# Mutations in a minibinder against a sigma-70 factor

The target was the DNA-directed RNA polymerase sigma-70 factor of Agaribacter marinus.

Target sequence: MDSMDGKLSSNVKHGWASNMEVSPSFEETIAQHHKMLEKIAATFEADSKLQQDLLQEILLSVWQALERFKGECAVKTYVYRVAYNRALNHVAKQSRIALHTEFEDDYSCWQPDPEQHTKGQQQLHQLLFAIRQLPIMQRQLVTLSLDGLSYDDISVITGLSKNNVGVKLSRAKKALRDVLIHNFGEK

Starting binder sequence: MQKLFNLGIKAVAAKTAKEVKKILKKAIKEAKKEIRKAKKAGDKMFERFAKEAYDAAVAWKNNPKDEDLKGDFWFKLVRAMLHSPP

Structure prediction before any mutation:
Amino acid sequence: MDSMDGKLSSNVKHGWASNMEVSPSFEETIAQHHKMLEKIAATFEADSKLQQDLLQEILLSVWQALERFKGECAVKTYVYRVAYNRALNHVAKQSRIALHTEFEDDYSCWQPDPEQHTKGQQQLHQLLFAIRQLPIMQRQLVTLSLDGLSYDDISVITGLSKNNVGVKLSRAKKALRDVLIHNFGEK
Amino acid sequence: MQKLFNLGIKAVAAKTAKEVKKILKKAIKEAKKEIRKAKKAGDKMFERFAKEAYDAAVAWKNNPKDEDLKGDFWFKLVRAMLHSPP
Repeated sequence: MDSMDGKLSSNVKHGWASNMEVSPSFEETIAQHHKMLEKIAATFEADSKLQQDLLQEILLSVWQALERFKGECAVKTYVYRVAYNRALNHVAKQSRIALHTEFEDDYSCWQPDPEQHTKGQQQLHQLLFAIRQLPIMQRQLVTLSLDGLSYDDISVITGLSKNNVGVKLSRAKKALRDVLIHNFGEK
Repeated sequence: MQKLFNLGIKAVAAKTAKEVKKILKKAIKEAKKEIRKAKKAGDKMFERFAKEAYDAAVAWKNNPKDEDLKGDFWFKLVRAMLHSPP
């Protein structure tokens, strides 16, 4: 049993009936979903350097997870779950780092994005800034909905029952609207 | 899509039903343009979101004092903006 390069040789040797639709390559998955993953990183991290680091962590997590994907849901849904779990862990990690620095009081776990560009880019950045103001669980729910995922998909990704998704998402949408009115509706 | 977003913001900020209707008439025309662009590009997700924003704009225009329709339009507009091409 010489499998010098690991499990892929064993899978081929045993003649897995899996097809590429069930376990697509990392390259194909990234080609299809990279913009989505960038958006997730931007939603959960405002600092450009940390955002780039988060995106790399997400890509690594997706790469590792695709080897374990068994077709229990659509590939896109599985990629969302992996990416959001990494993003949530990132936010939790940043909260612990803030507690261990000279900012031990949590004045602001999240800081405004000061960067300004063209009018259109400014609007997108202000929108992302507003979304980042949401509590982490509401942010997850509303951004999944904003990405067009069904209640069923959101249930799979979050582990919430379908009924709980409906209730919690309604609250998260109201919270987003309030934040957006505050940031865009002024003046 | 930035034109549509700007018109949507103006509609949300409007103080009178008359002004809401006037702005949404323009927003509906812009939403139709975005739907056509999405169809030509084969962008099924953006096409869906642009259509939903269009429908929400029509519904709100027909009932301009309805705060639930205003909120529904606002959410769908945001979603379309996030998925718009560059």

All complexes were computer models, and every binding outcome was predicted from them rather than measured.

## R48Q/F75I

The double mutant R48Q/F75I was predicted to bind far worse than the starting design, which remained the running best. Binder R48, in helix 3, had made no stable contact, whereas F75, in helix 4, had rested against target V142, S145, L146 and K173. The mutant could not be placed reliably on the target. Losing the aromatic ring from this largely nonpolar patch was a plausible cause, but neither mutation was tested alone.

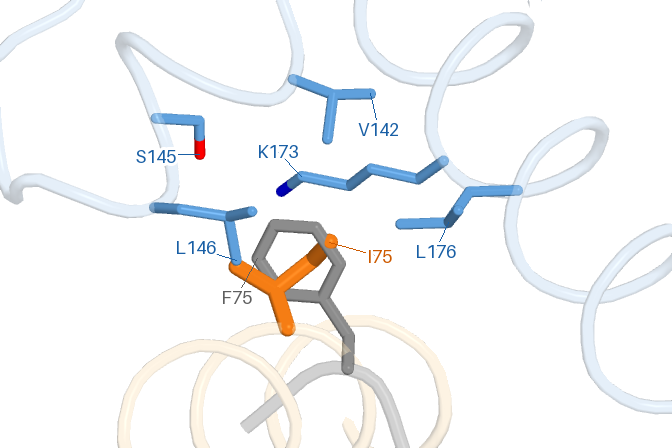
Binder F75I near target V142, S145, L146, K173 and L176, with the old side chain gray, the new one orange and target residues blue. Throughout, dashed lines are the polar contacts of just the one model drawn; some don't hold up in repeat predictions, and the text doesn't count them.

## W74L

W74L, in helix 4, improved predicted binding and became the running best. Like the tryptophan, the leucine lay against target R177 and L180, so the contacts did not explain the gain. A smaller aliphatic side chain may have fitted more comfortably beside the target's leucine and the nonpolar stem of its arginine.

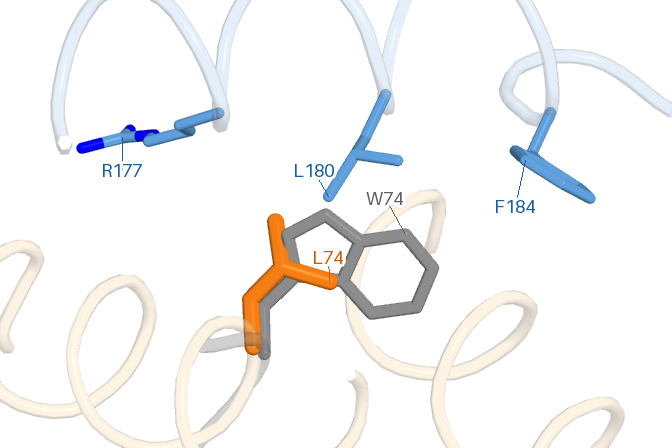
Binder W74L beside target R177, L180 and F184.

## Q2Y

Adding Q2Y in helix 1 gave a mutant predicted to bind better, and it was carried forward. The glutamine had touched only target G120. The tyrosine spread across target K119, G120 and Q123, and its backbone hydrogen-bonded to Q123. Binder F5 also gained contact with target L127. The broad ring probably suited the shallow surface that glycine leaves on a helix.

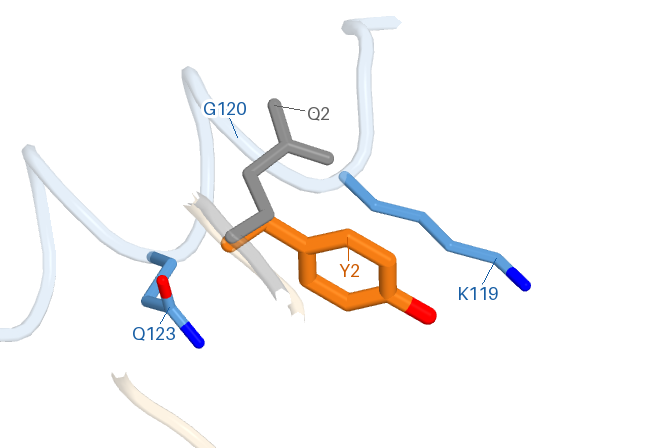
Binder Q2Y with target K119, G120 and Q123.

## R79N

The helix 4 mutant R79N was predicted to bind worse and was dropped. The arginine had leaned on target L146, and the asparagine kept that contact while adding a hydrogen bond to the L146 backbone. Elsewhere, binder V12 reached target R177 and binder F75 reached target L176. However, binder L82 left target L146, binder H83 lost its hydrogen bond to target D147, and binder K70 approached the like-charged target R177. These wider shifts may together have outweighed the new contacts.

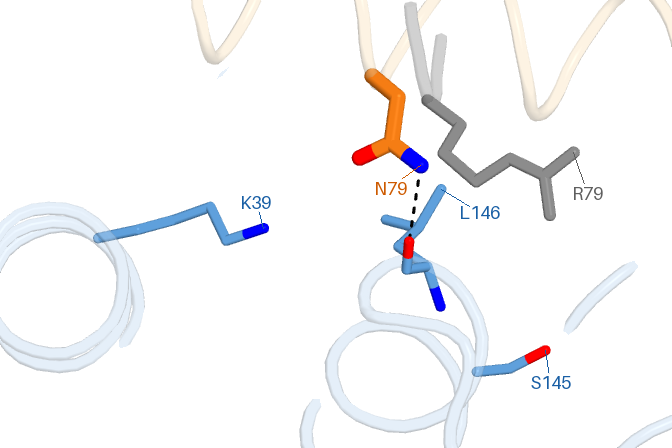
Binder R79N near target K39, S145 and L146.

## V12F/F75M

Predicted binding was about the same with V12F/F75M, which was not retained. In helix 1, phenylalanine kept the valine's contact with target I181 and extended to R177. In helix 4, methionine held target L146 and K173 while exchanging S145 for V142. Binder Y2 lost its packing against target Q123, binder L82 left target L146, and binder H83 lost its hydrogen bond to target K39. Gains and losses may have cancelled, and flexible methionine seemed an adequate substitute for the ring in this pairing.

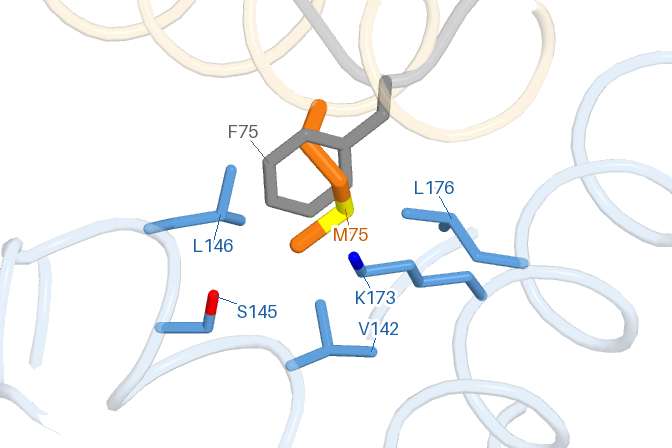
Binder F75M among target V142, S145, L146, K173 and L176.

## F5L/E67D

F5L/E67D was predicted to bind much like the running best, which stayed in place. Leucine in helix 1 preserved the phenylalanine's contacts with target Q123 and F184 but fell short of L127. Aspartate in helix 4 maintained the glutamate's salt bridge to target R177, while binder H83 lost its hydrogen bond to target D147. Both mutations shortened a side chain without changing its polarity, which probably explained the tolerance.

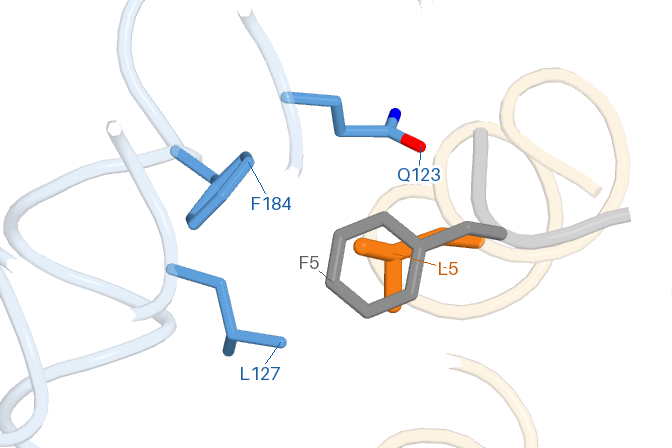
Binder F5L facing target Q123, L127 and F184.

## M81R/H83N

With M81R/H83N, both in helix 4, the design was predicted to bind better and became the running best. The methionine had lain against target Q123, L124 and L127. Arginine retained L127 and formed hydrogen bonds to target Q123 and the G120 backbone, consistent with a nonpolar stem ending in a polar head. At binder position 83, asparagine kept the histidine's hydrogen bond to target K39 and replaced the one to D147 with one to the L146 backbone. Bonding to the target's main chain may have helped, although the gain could not be assigned to either mutation.

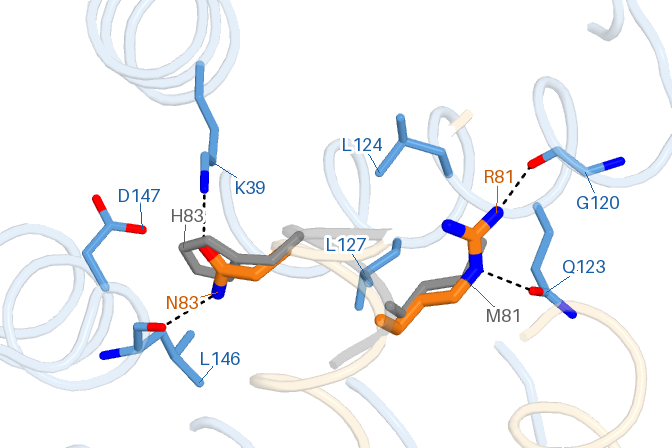
Binder M81R/H83N with target K39, G120, Q123, L124, L127, L146 and D147.

## E67M

E67M, in helix 4, left predicted binding essentially unchanged and was set aside. The glutamate's salt bridge to target R177 disappeared, and the methionine found no lasting partner. The bridge apparently contributed little, perhaps because pairing charges requires each to give up favorable interactions with water.

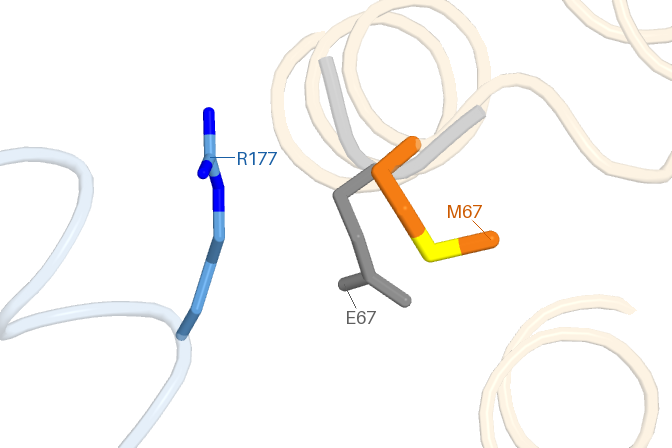
Binder E67M near target R177.

## Y2V

The helix 1 mutant Y2V was predicted to bind about as well as the running best, which kept its tyrosine. Valine gave up target K119 and G120 but retained both the packing against Q123 and the backbone hydrogen bond to it. This suggested that the earlier gain owed more to engaging Q123 than to the ring's breadth.

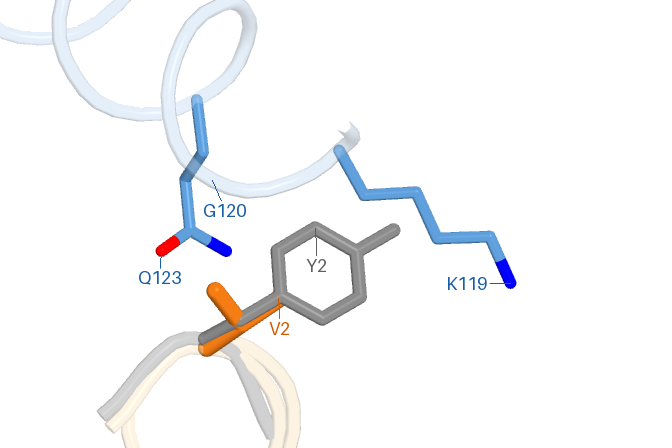
Binder Y2V beside target K119, G120 and Q123.

## V12M/L82N

V12M/L82N made no appreciable difference to predicted binding and was not adopted. Methionine in helix 1 touched target R177 instead of I181. In helix 4, the leucine had contacted target L127 and L146 and hydrogen-bonded through its backbone to K39, whereas asparagine only grazed K39, L146 and D147. Binder F5 lost target L127, but binder P86 settled against target Q121 and L124, possibly compensating.

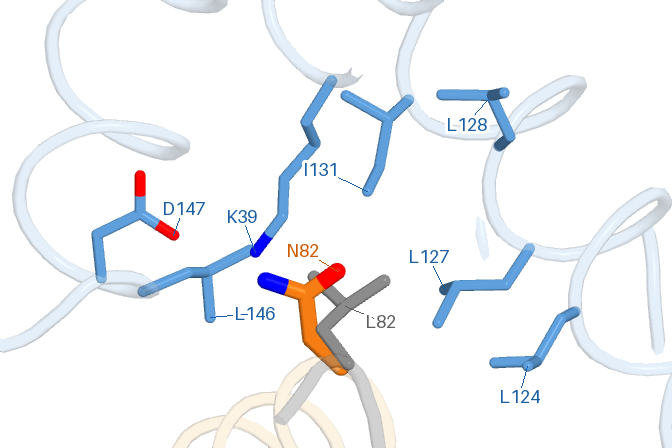
Binder L82N near target K39, L124, L127, L128, I131, L146 and D147.

## M1I

Predicted binding held steady with M1I, and the running best was unchanged. In the binder's N-terminal loop, methionine and isoleucine alike merely brushed target Q123, so the side chain probably had little influence.

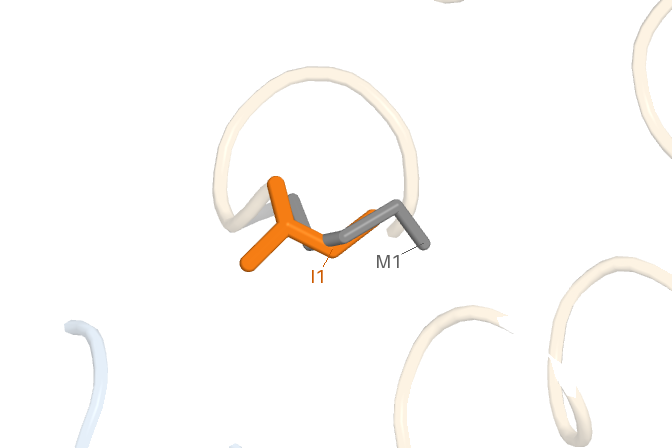
Binder M1I, with no target residue close enough to be drawn.

## M1I/E67Q

The combination M1I/E67Q was predicted to bind neither better nor worse and was not kept. The terminal residue again only skimmed target Q123. Neutral glutamine in helix 4 reduced the salt bridge with target R177 to a glancing contact, further suggesting that this charge pair was dispensable.

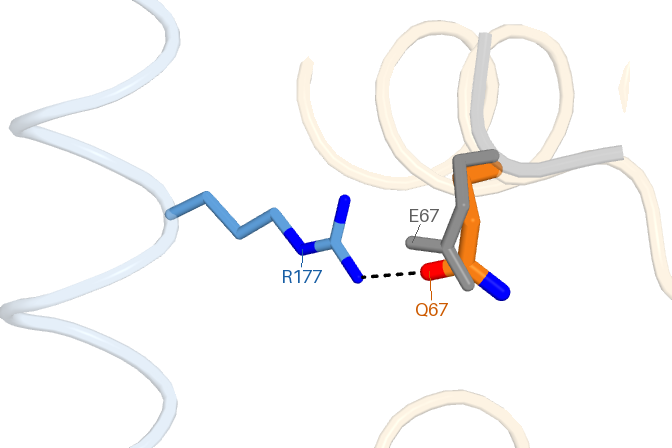
Binder E67Q opposite target R177.

## R79A/N83D

R79A/N83D, in helix 4, roughly matched the running best in predicted binding and did not replace it. Alanine still touched target L146. Aspartate traded the asparagine's hydrogen bonds for salt bridges to target K35 and K39, along with packing and a backbone hydrogen bond to K35. Binder D43 also paired with target K35, binder F49 moved from target G148 to D147, binder F75 gained target L176, and binder L82 lost target L146. An acid suited these lysines chemically, but any benefit may have been offset by removing the arginine.

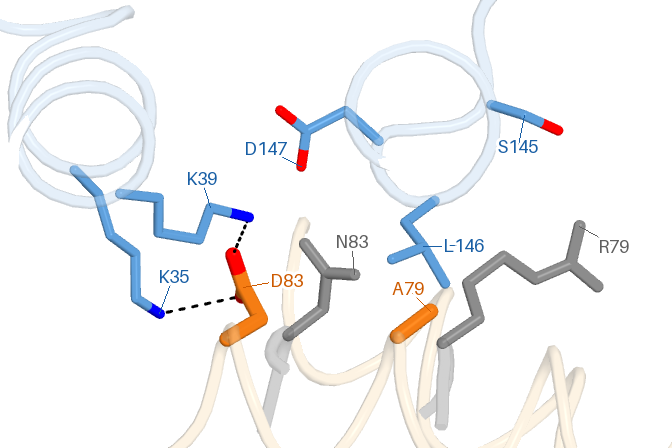
Binder R79A/N83D with target K35, K39, S145, L146 and D147.

## V78T

For V78T, in helix 4, the prediction was again similar binding, and valine was retained. Threonine preserved the contacts with target L127 and L146 and added L180. Its valine-like branched shape probably allowed it to sit among these leucines despite its hydroxyl group.

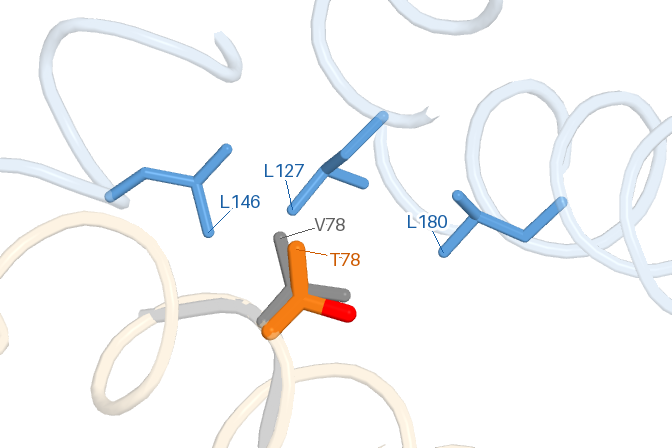
Binder V78T among target L127, L146 and L180.

## Y2Q/R79I

The mutant Y2Q/R79I was predicted to bind worse and was discarded. Glutamine in helix 1 still contacted target K119 and Q123, kept the backbone hydrogen bond to Q123, and bonded to the G120 backbone. Isoleucine in helix 4 stayed against target L146, but binder L82 and N83 lost their contacts with that residue, and binder F49 left target G148. Binder V12 and F75 gained target R177 and L176, respectively. Either mutation could have been responsible, since one reversed an earlier gain and the other altered a position where asparagine had been unfavorable.

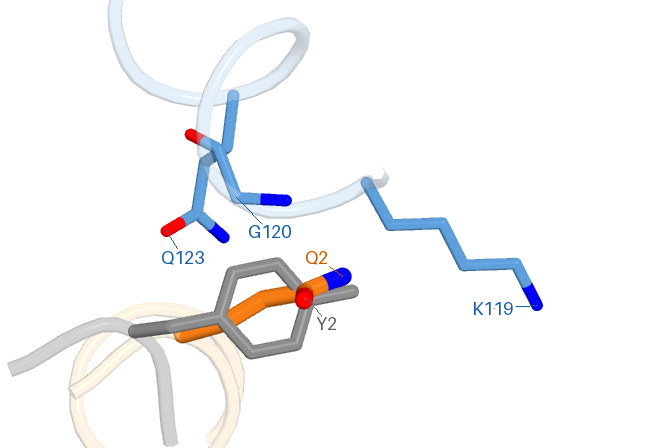
Binder Y2Q alongside target K119, G120 and Q123.

## Q2Y/W74L/M81R/H83N

The best design overall carried Q2Y/W74L/M81R/H83N. It was predicted to bind far better than the starting design, and its interface was modeled with confidence.

Final binder sequence: MYKLFNLGIKAVAAKTAKEVKKILKKAIKEAKKEIRKAKKAGDKMFERFAKEAYDAAVAWKNNPKDEDLKGDFLFKLVRARLNSPP

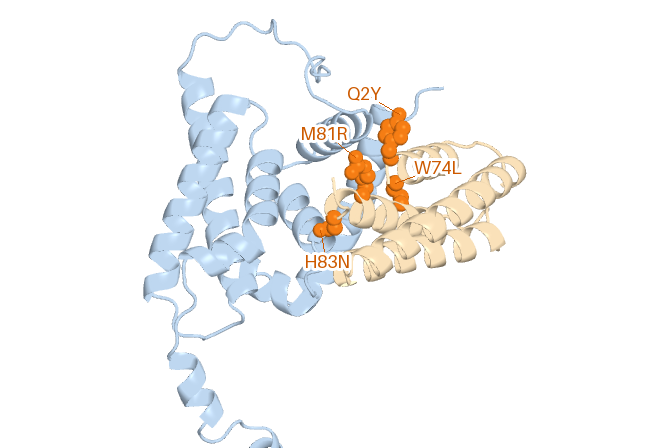
The whole final complex, with the target pale blue, the binder pale orange and side chains that differ from the start as orange spheres.

## What the predictions favored

The predictions favored a largely nonpolar interface carried by binder helices 1 and 4. In helix 4, leucine was preferred to tryptophan at position 74, against target R177 and L180. Binder F75, V78 and L82 surrounded target L146, and position 78 accepted either small branched residue tried. In helix 1, F5 and I9 met target F184, while N6 and position 2 engaged target Q123. Tyrosine was preferred to glutamine at position 2, with valine comparable. Near the end of helix 4, the favored pair was R81 and N83, both hydrogen-bonding to the target's backbone.

The predictions argued for caution at binder positions 75 and 79. Phenylalanine at 75 was the safest choice: methionine was tolerated in one double mutant, whereas isoleucine, together with R48Q, accompanied the largest loss. Arginine was safest at 79, where asparagine was unfavorable alone, isoleucine appeared in a worse pair and alanine in a neutral one. Mutations at binder positions 1 and 67 offered little, and extra salt bridges or hydrogen bonds did not by themselves ensure better predicted binding.